The target is the antibiotic biosynthesis monooxygenase from Rhodococcus.

Target sequence: MIYEHAHITIDTDKRTDFEETFAWAKKYLLDANGGKTVELVRSIDHSGHYLLRVGWDSVEDHTVVFASSTNGKLLAAAIGDFFTETPYVVHFEETVV

Starting binder sequence: EKKLSPDELLDALLELHAEFRKANKKNSPDGFEFVMENREEYLELAKPLGVDEEELLSFLRQLKDNKGDPRAFERVMLKIFRAFAEKIDELAQ

All structures and effects of mutation described here are inferred from computational predictions, not measured.

When L78R is introduced into the starting binder, predicted binding to the target improves. Leu78, on the binder's fourth helix, packs against target Phe82. Arginine keeps that contact, adds packing on target Thr21 and forms a salt bridge with target Asp17. Its long stem and charged tip plausibly suit a site where a nonpolar surface adjoins an acid. Elsewhere, binder Asp89 trades an unfavorable approach to target Asp31 for a salt bridge with target Lys27, while binder Glu74 loses its pairing with target Lys14 and binder Phe81 leaves target Leu74. This candidate becomes the working design.

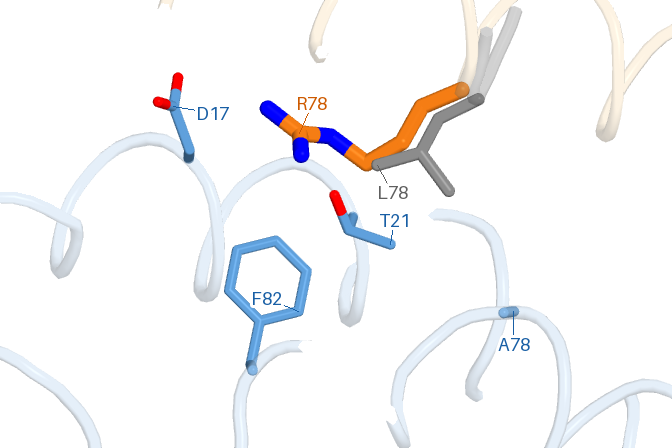
L78R beside target Asp17, Thr21, Ala78 and Phe82, with the old side chain in gray, the new one in orange and target residues in blue. The close-ups each come from a single predicted structure, whose polar contacts are dashed; only those that persist from model to model count as bonds in the text.

R78M is likely a setback for binding. Methionine is long and flexible but uncharged, and here it packs only on target Ala78, giving up the salt bridge to Asp17 and the packing on Thr21 and Phe82. Binder His17 also loses its hydrogen bond to the backbone of target Ala77. In this setting, the new nonpolar contact appears insufficient to repay those losses, and Arg78 stays.

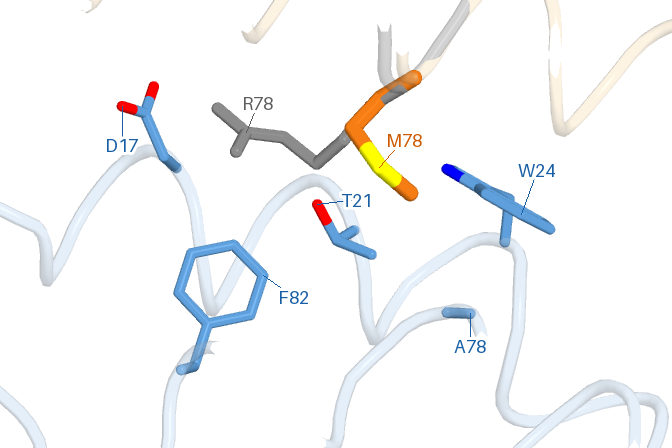
R78M with target Asp17, Thr21, Trp24, Ala78 and Phe82.

With L10F+R21E+K25Y, modelled binding drops sharply. All three positions lie on the binder's first helix. Phe10 packs on target Thr70 and Leu74, as leucine does. Glu21 replaces a salt bridge to target Asp81 with a close approach of like charges, while Tyr25 makes a hydrogen bond to the same aspartate, which Lys25 only grazes. Binder Leu14 gains packing on target Leu74, and binder Glu86 loses its salt bridge to target Lys27. Repulsion at position 21 is a reasonable suspect, but the combination cannot assign blame, and it is set aside.

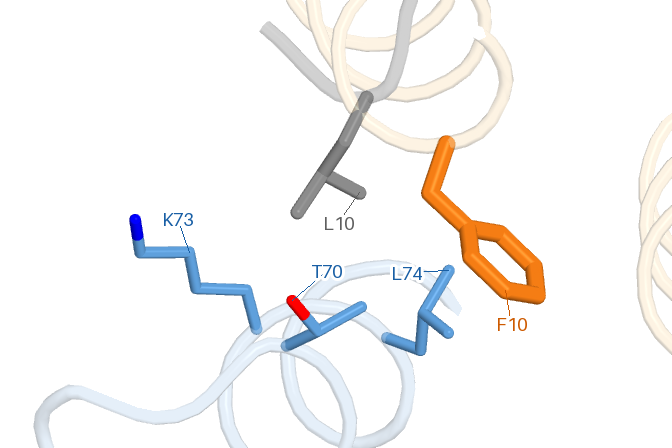
L10F, one of the candidate's mutations, with target Thr70, Lys73 and Leu74.

F81V can be counted a heavy loss for predicted binding. The ring of Phe81, on the fourth helix, rests on target Trp24, Ala77 and Ala78, whereas the short, branched valine makes no lasting contact. The binder shifts, and its first helix gains contacts with target Lys73 and Ala77. Meanwhile, binder His17 loses its backbone hydrogen bond, and binder Glu86 and Asp89 separate from target Lys27. These changes suggest that the ring anchors the binder and that hydrophobicity without reach is not enough. Phe81 is retained.

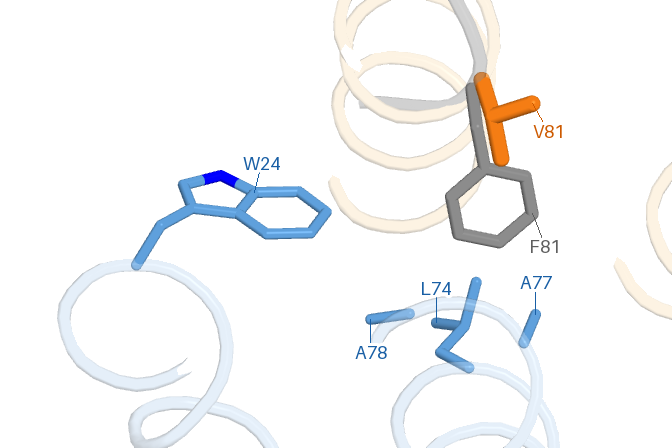
F81V with target Trp24, Leu74, Ala77 and Ala78.

Introducing E86D into the working design leaves predicted binding essentially unchanged. Glu86, on the fourth helix, forms a salt bridge with target Lys27, and aspartate does the same despite being one methylene shorter. The flexible lysine can presumably accommodate either acid. With no evident advantage to the change, the working design keeps glutamate.

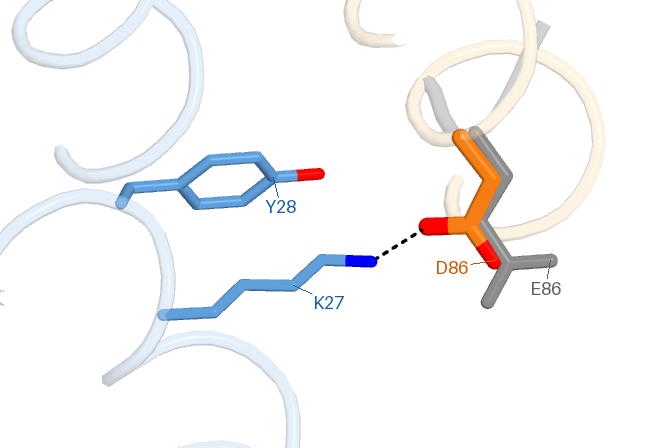
E86D with target Lys27 and Tyr28.

R78Y is likely a major setback for binding. Tyrosine makes a hydrogen bond to target Asp81 but abandons arginine's contacts with target Asp17, Thr21 and Phe82. Binder Ala85 and Glu86 pick up contacts with target Trp24, while the hydrogen bond from binder His17 to target Ala77 disappears. A broad, rigid ring may fit this site less readily than an aliphatic chain does, and the mutation is discarded.

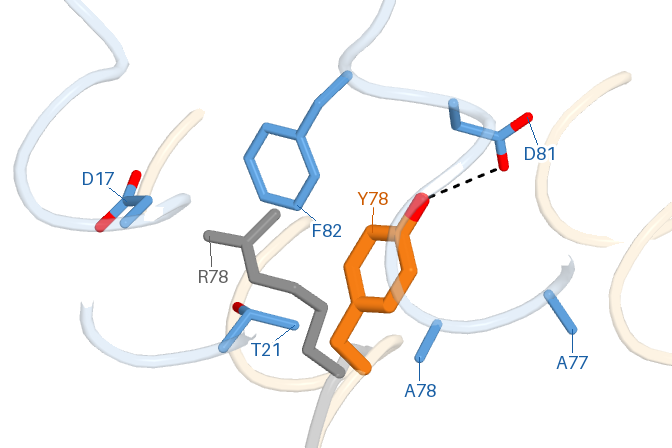
R78Y with target Asp17, Thr21, Ala77, Ala78, Asp81 and Phe82.

With A92L, binding holds steady in the model. Ala92, near the end of the fourth helix, has no persistent contact with the target. The longer leucine reaches target Thr70, while binder Glu86 loses its salt bridge to target Lys27. The gain and loss may cancel, or both may matter little at the margin of the interface. The mutation is not carried forward.

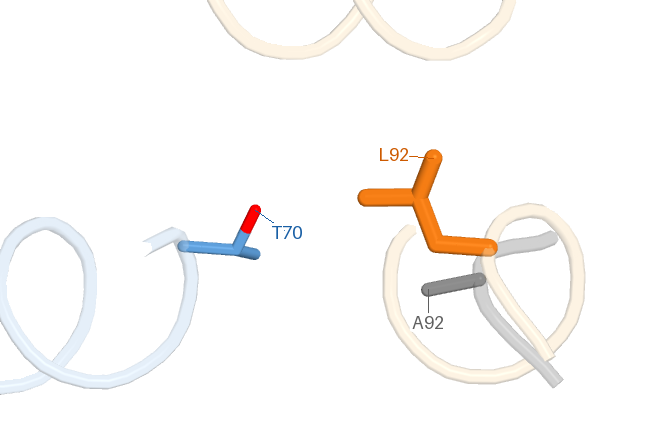
A92L with target Thr70.

L14F amounts to a large loss in predicted binding. Leu14, on the first helix, packs against target Lys73, whose hydrocarbon stem offers a nonpolar surface. With phenylalanine, the complex has no reliably predicted arrangement, so no new contacts can be described. The ring may be too bulky for the space between the helices, although this remains conjecture. Leu14 stays.

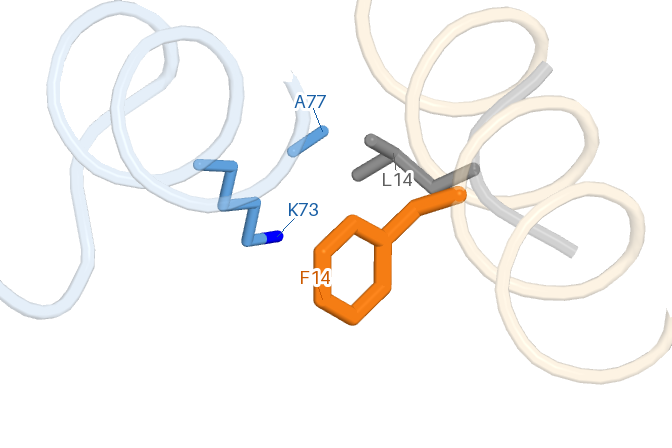
L14F with target Lys73 and Ala77.

When F81A is introduced, predicted binding is greatly weakened. Like valine, alanine fails to maintain the packing on target Trp24, Ala77 and Ala78. Binder His17 again loses its hydrogen bond, and the salt bridges to target Lys27 again break. New contacts from binder Asp7 to target Thr70, and from binder Leu10 and Asp11 to target Lys73, do not compensate. Both smaller residues thus point to a need for a large side chain on this hydrophobic patch, and Phe81 remains.

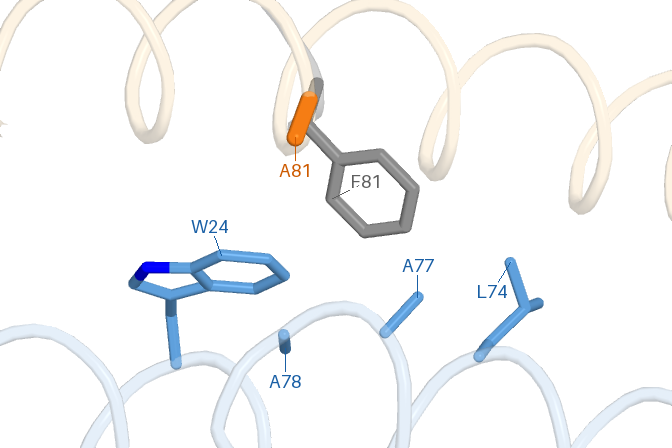
F81A with target Trp24, Leu74, Ala77 and Ala78.

L14E is likely a severe setback for binding. Although glutamate could in principle pair with target Lys73, it leaves that residue and packs on target Ala77. Binder Leu10 moves from target Thr70 to Lys73, and binder Asp89 and Ala92 settle against target Leu74 and Thr70, respectively. The His17 hydrogen bond and the Asp89 salt bridge are lost from the binder's contacts. Together with L14F, this suggests that position 14 needs both the shape and the nonpolar character of leucine, which is kept.

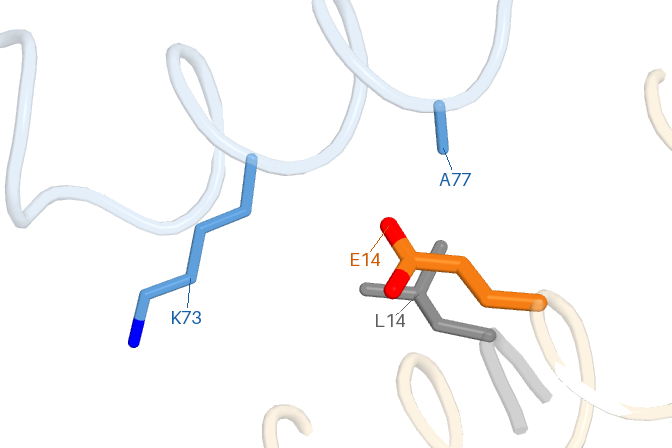
L14E with target Lys73 and Ala77, the old binder superimposed on the new pose.

With L10E, computed binding falls steeply. Glutamate packs on target Thr70 and Leu74 just as Leu10 does, but it brings a carboxylate to a largely nonpolar surface, probably at a cost in lost hydration. Binder Leu14 and Phe81 gain packing on target Leu74, and binder Arg71 on target Lys14, while binder Glu86 loses its salt bridge. Keeping the same neighbors evidently does not guarantee an equally good fit, and Leu10 is retained.

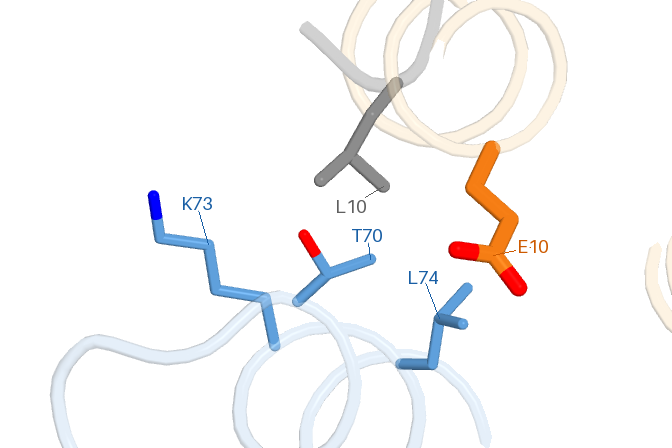
L10E with target Thr70, Lys73 and Leu74.

R21N can be counted a gain for predicted binding. Arg21 packs on target Asp81 and forms a salt bridge with it; asparagine preserves the packing and substitutes a hydrogen bond. Binder Glu74 also recovers its salt bridge to target Lys14. A compact amide may satisfy the aspartate with less loss of side-chain freedom than arginine, although the contacts do not settle the cause. This candidate becomes the working design.

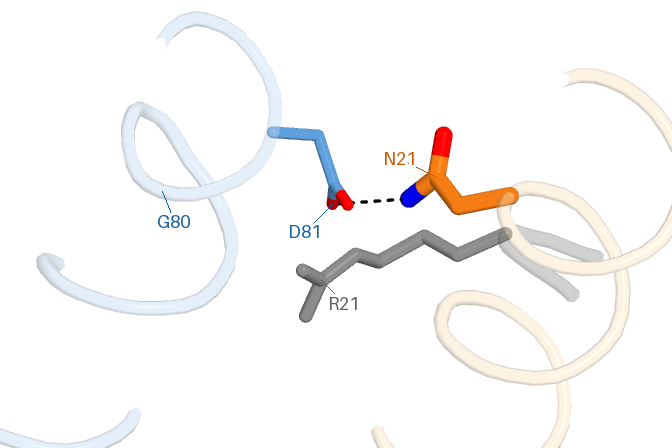
R21N with target Gly80 and Asp81.

When S28P+R78M+D89T is introduced, predicted binding improves. Position 28 lies in a binder loop and has no stable target contact as serine or proline, though proline may stiffen the loop. Met78 gives up arginine's contacts with target Asp17 and Phe82 and packs on target Thr21, Trp24 and Ala78. Thr89 keeps aspartate's packing on target Tyr28 but loses the hydrogen bond to it and the salt bridge to target Lys27. Binder Phe81 and Ala85 now pack on target Leu74, and binder Arg71 on target Lys14.

The interface thus exchanges polar interactions for broader nonpolar packing. Methionine is unfavorable when introduced alone into the earlier design but sits differently here, so its value may depend on the surrounding sequence. No single mutation can be credited, and all three pass into the working design.

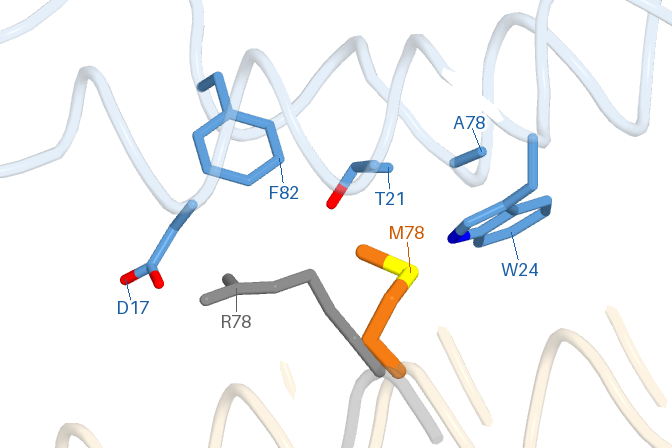
R78M, one of the candidate's mutations, with target Asp17, Thr21, Trp24, Ala78 and Phe82.

L43F is likely neutral for binding. Position 43 lies on the binder's second helix, where neither leucine nor phenylalanine makes sustained contact with the target. The larger side chain appears to be tolerated away from the interface, but it offers no benefit and is not adopted.

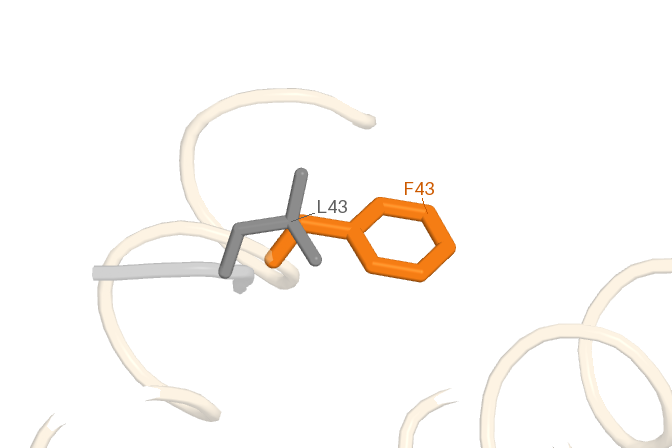
L43F, with no target residue close enough to be drawn.

With R71Q+E86D+I88L, all on the fourth helix, modelled binding drops. Arg71 donates a hydrogen bond to the backbone of target Asp13, packs on target Lys14 and forms a salt bridge with target Asp17. The shorter, neutral glutamine keeps none of these. Asp86 pairs with target Lys27, which Glu86 now only brushes, and Leu88 loses isoleucine's marginal contact with target Thr70. Binder Ala85 shifts from target Leu74 to Trp24, which binder Met78 leaves. Since E86D alone is neutral in an earlier design, losing Arg71 is a plausible cause, but that change is not isolated. The working design stands.

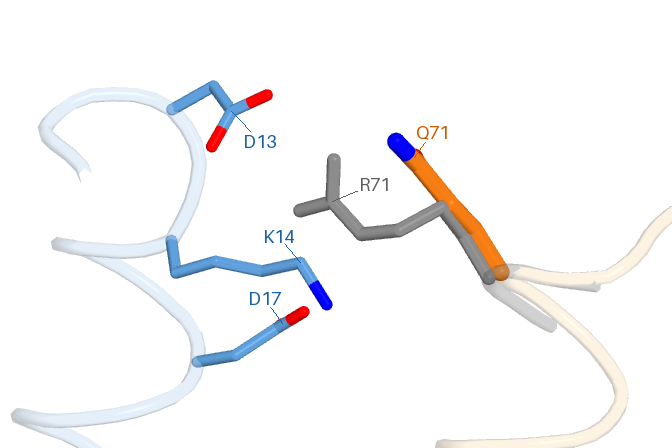
R71Q, one of the candidate's mutations, with target Asp13, Lys14 and Asp17.

L10F on its own proves a heavy loss for predicted binding. The ring still packs on target Thr70 and Leu74, yet contacts disappear elsewhere: binder Lys25 with target Asp81, binder Arg71 with target Lys14, and binder Ala85 with target Leu74. The added bulk may disturb how the helices seat together. Given the result with glutamate, position 10 seems to need a nonpolar residue of moderate size, and leucine stays. This mutation could also explain much of the earlier decline with L10F+R21E+K25Y.

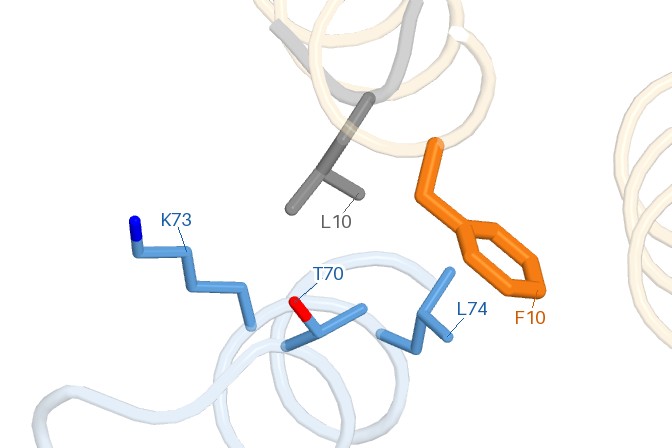
L10F with target Thr70, Lys73 and Leu74.

When R75E is introduced, predicted binding is weakened. Arg75, on the fourth helix, packs on target Asp17 and forms a salt bridge with it, whereas glutamate places a negative charge beside that acid. Binder Arg71 also loses its packing on target Lys14. Replacing attraction with repulsion is the most direct explanation, and Arg75 is kept.

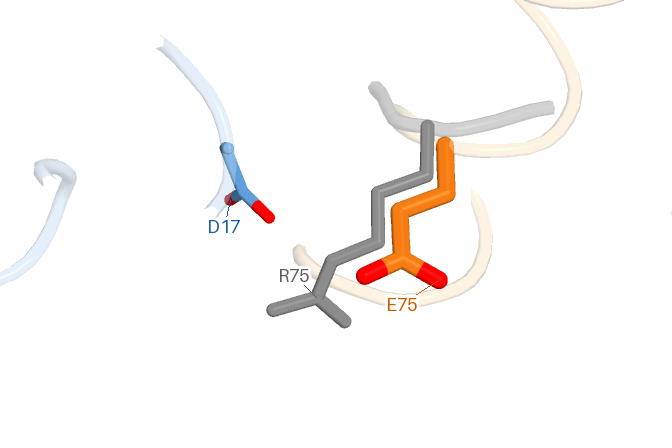
R75E with target Asp17.

The best design overall is the one reached with S28P+R78M+D89T, which differs from the starting binder by R21N+S28P+L78M+D89T. Its interface is confidently modelled, and its predicted binding is far better than that of the start.

Final binder sequence: EKKLSPDELLDALLELHAEFNKANKKNPPDGFEFVMENREEYLELAKPLGVDEEELLSFLRQLKDNKGDPRAFERVMMKIFRAFAEKITELAQ

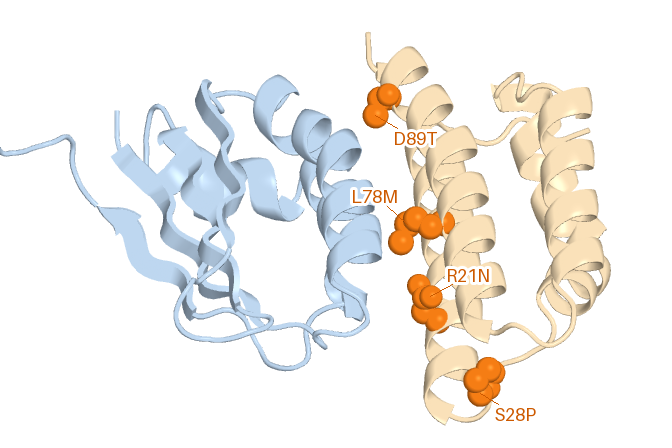
The final complex, with the target in pale blue, the binder in pale orange and side chains that differ from the start as orange spheres.

The predictions favor a binder that covers this target's nonpolar surface with well-matched side chains from two helices. Binder position 81 calls for a large hydrophobic residue such as phenylalanine against target Trp24, Leu74, Ala77 and Ala78, with binder Arg82 and Ala85 extending the packing. Positions 10 and 14 favor leucine against target Thr70, Lys73 and Leu74. Position 78 favors a long, flexible chain: arginine reaching target Asp17, or methionine when accompanied by Asn21, Pro28 and Thr89 in the binder.

Around this center, the predictions favor positive charge facing target Asp17, from binder Arg75 and probably Arg71, and a hydrogen-bonding asparagine at position 21 facing target Asp81. The best design also holds salt bridges from binder Lys25 to target Asp81 and from binder Glu74 to target Lys14. The hydrogen bond from binder His17 to the backbone of target Ala77 is lost in many weaker candidates, though it is never tested directly. Pairing with target Lys27 appears dispensable, and the changes tried at binder positions 43, 86 and 92 matter little on their own. The predictions argue against small residues at position 81, phenylalanine or glutamate at 10 and 14, tyrosine at 78, and an acid facing target Asp17 or, less certainly, Asp81.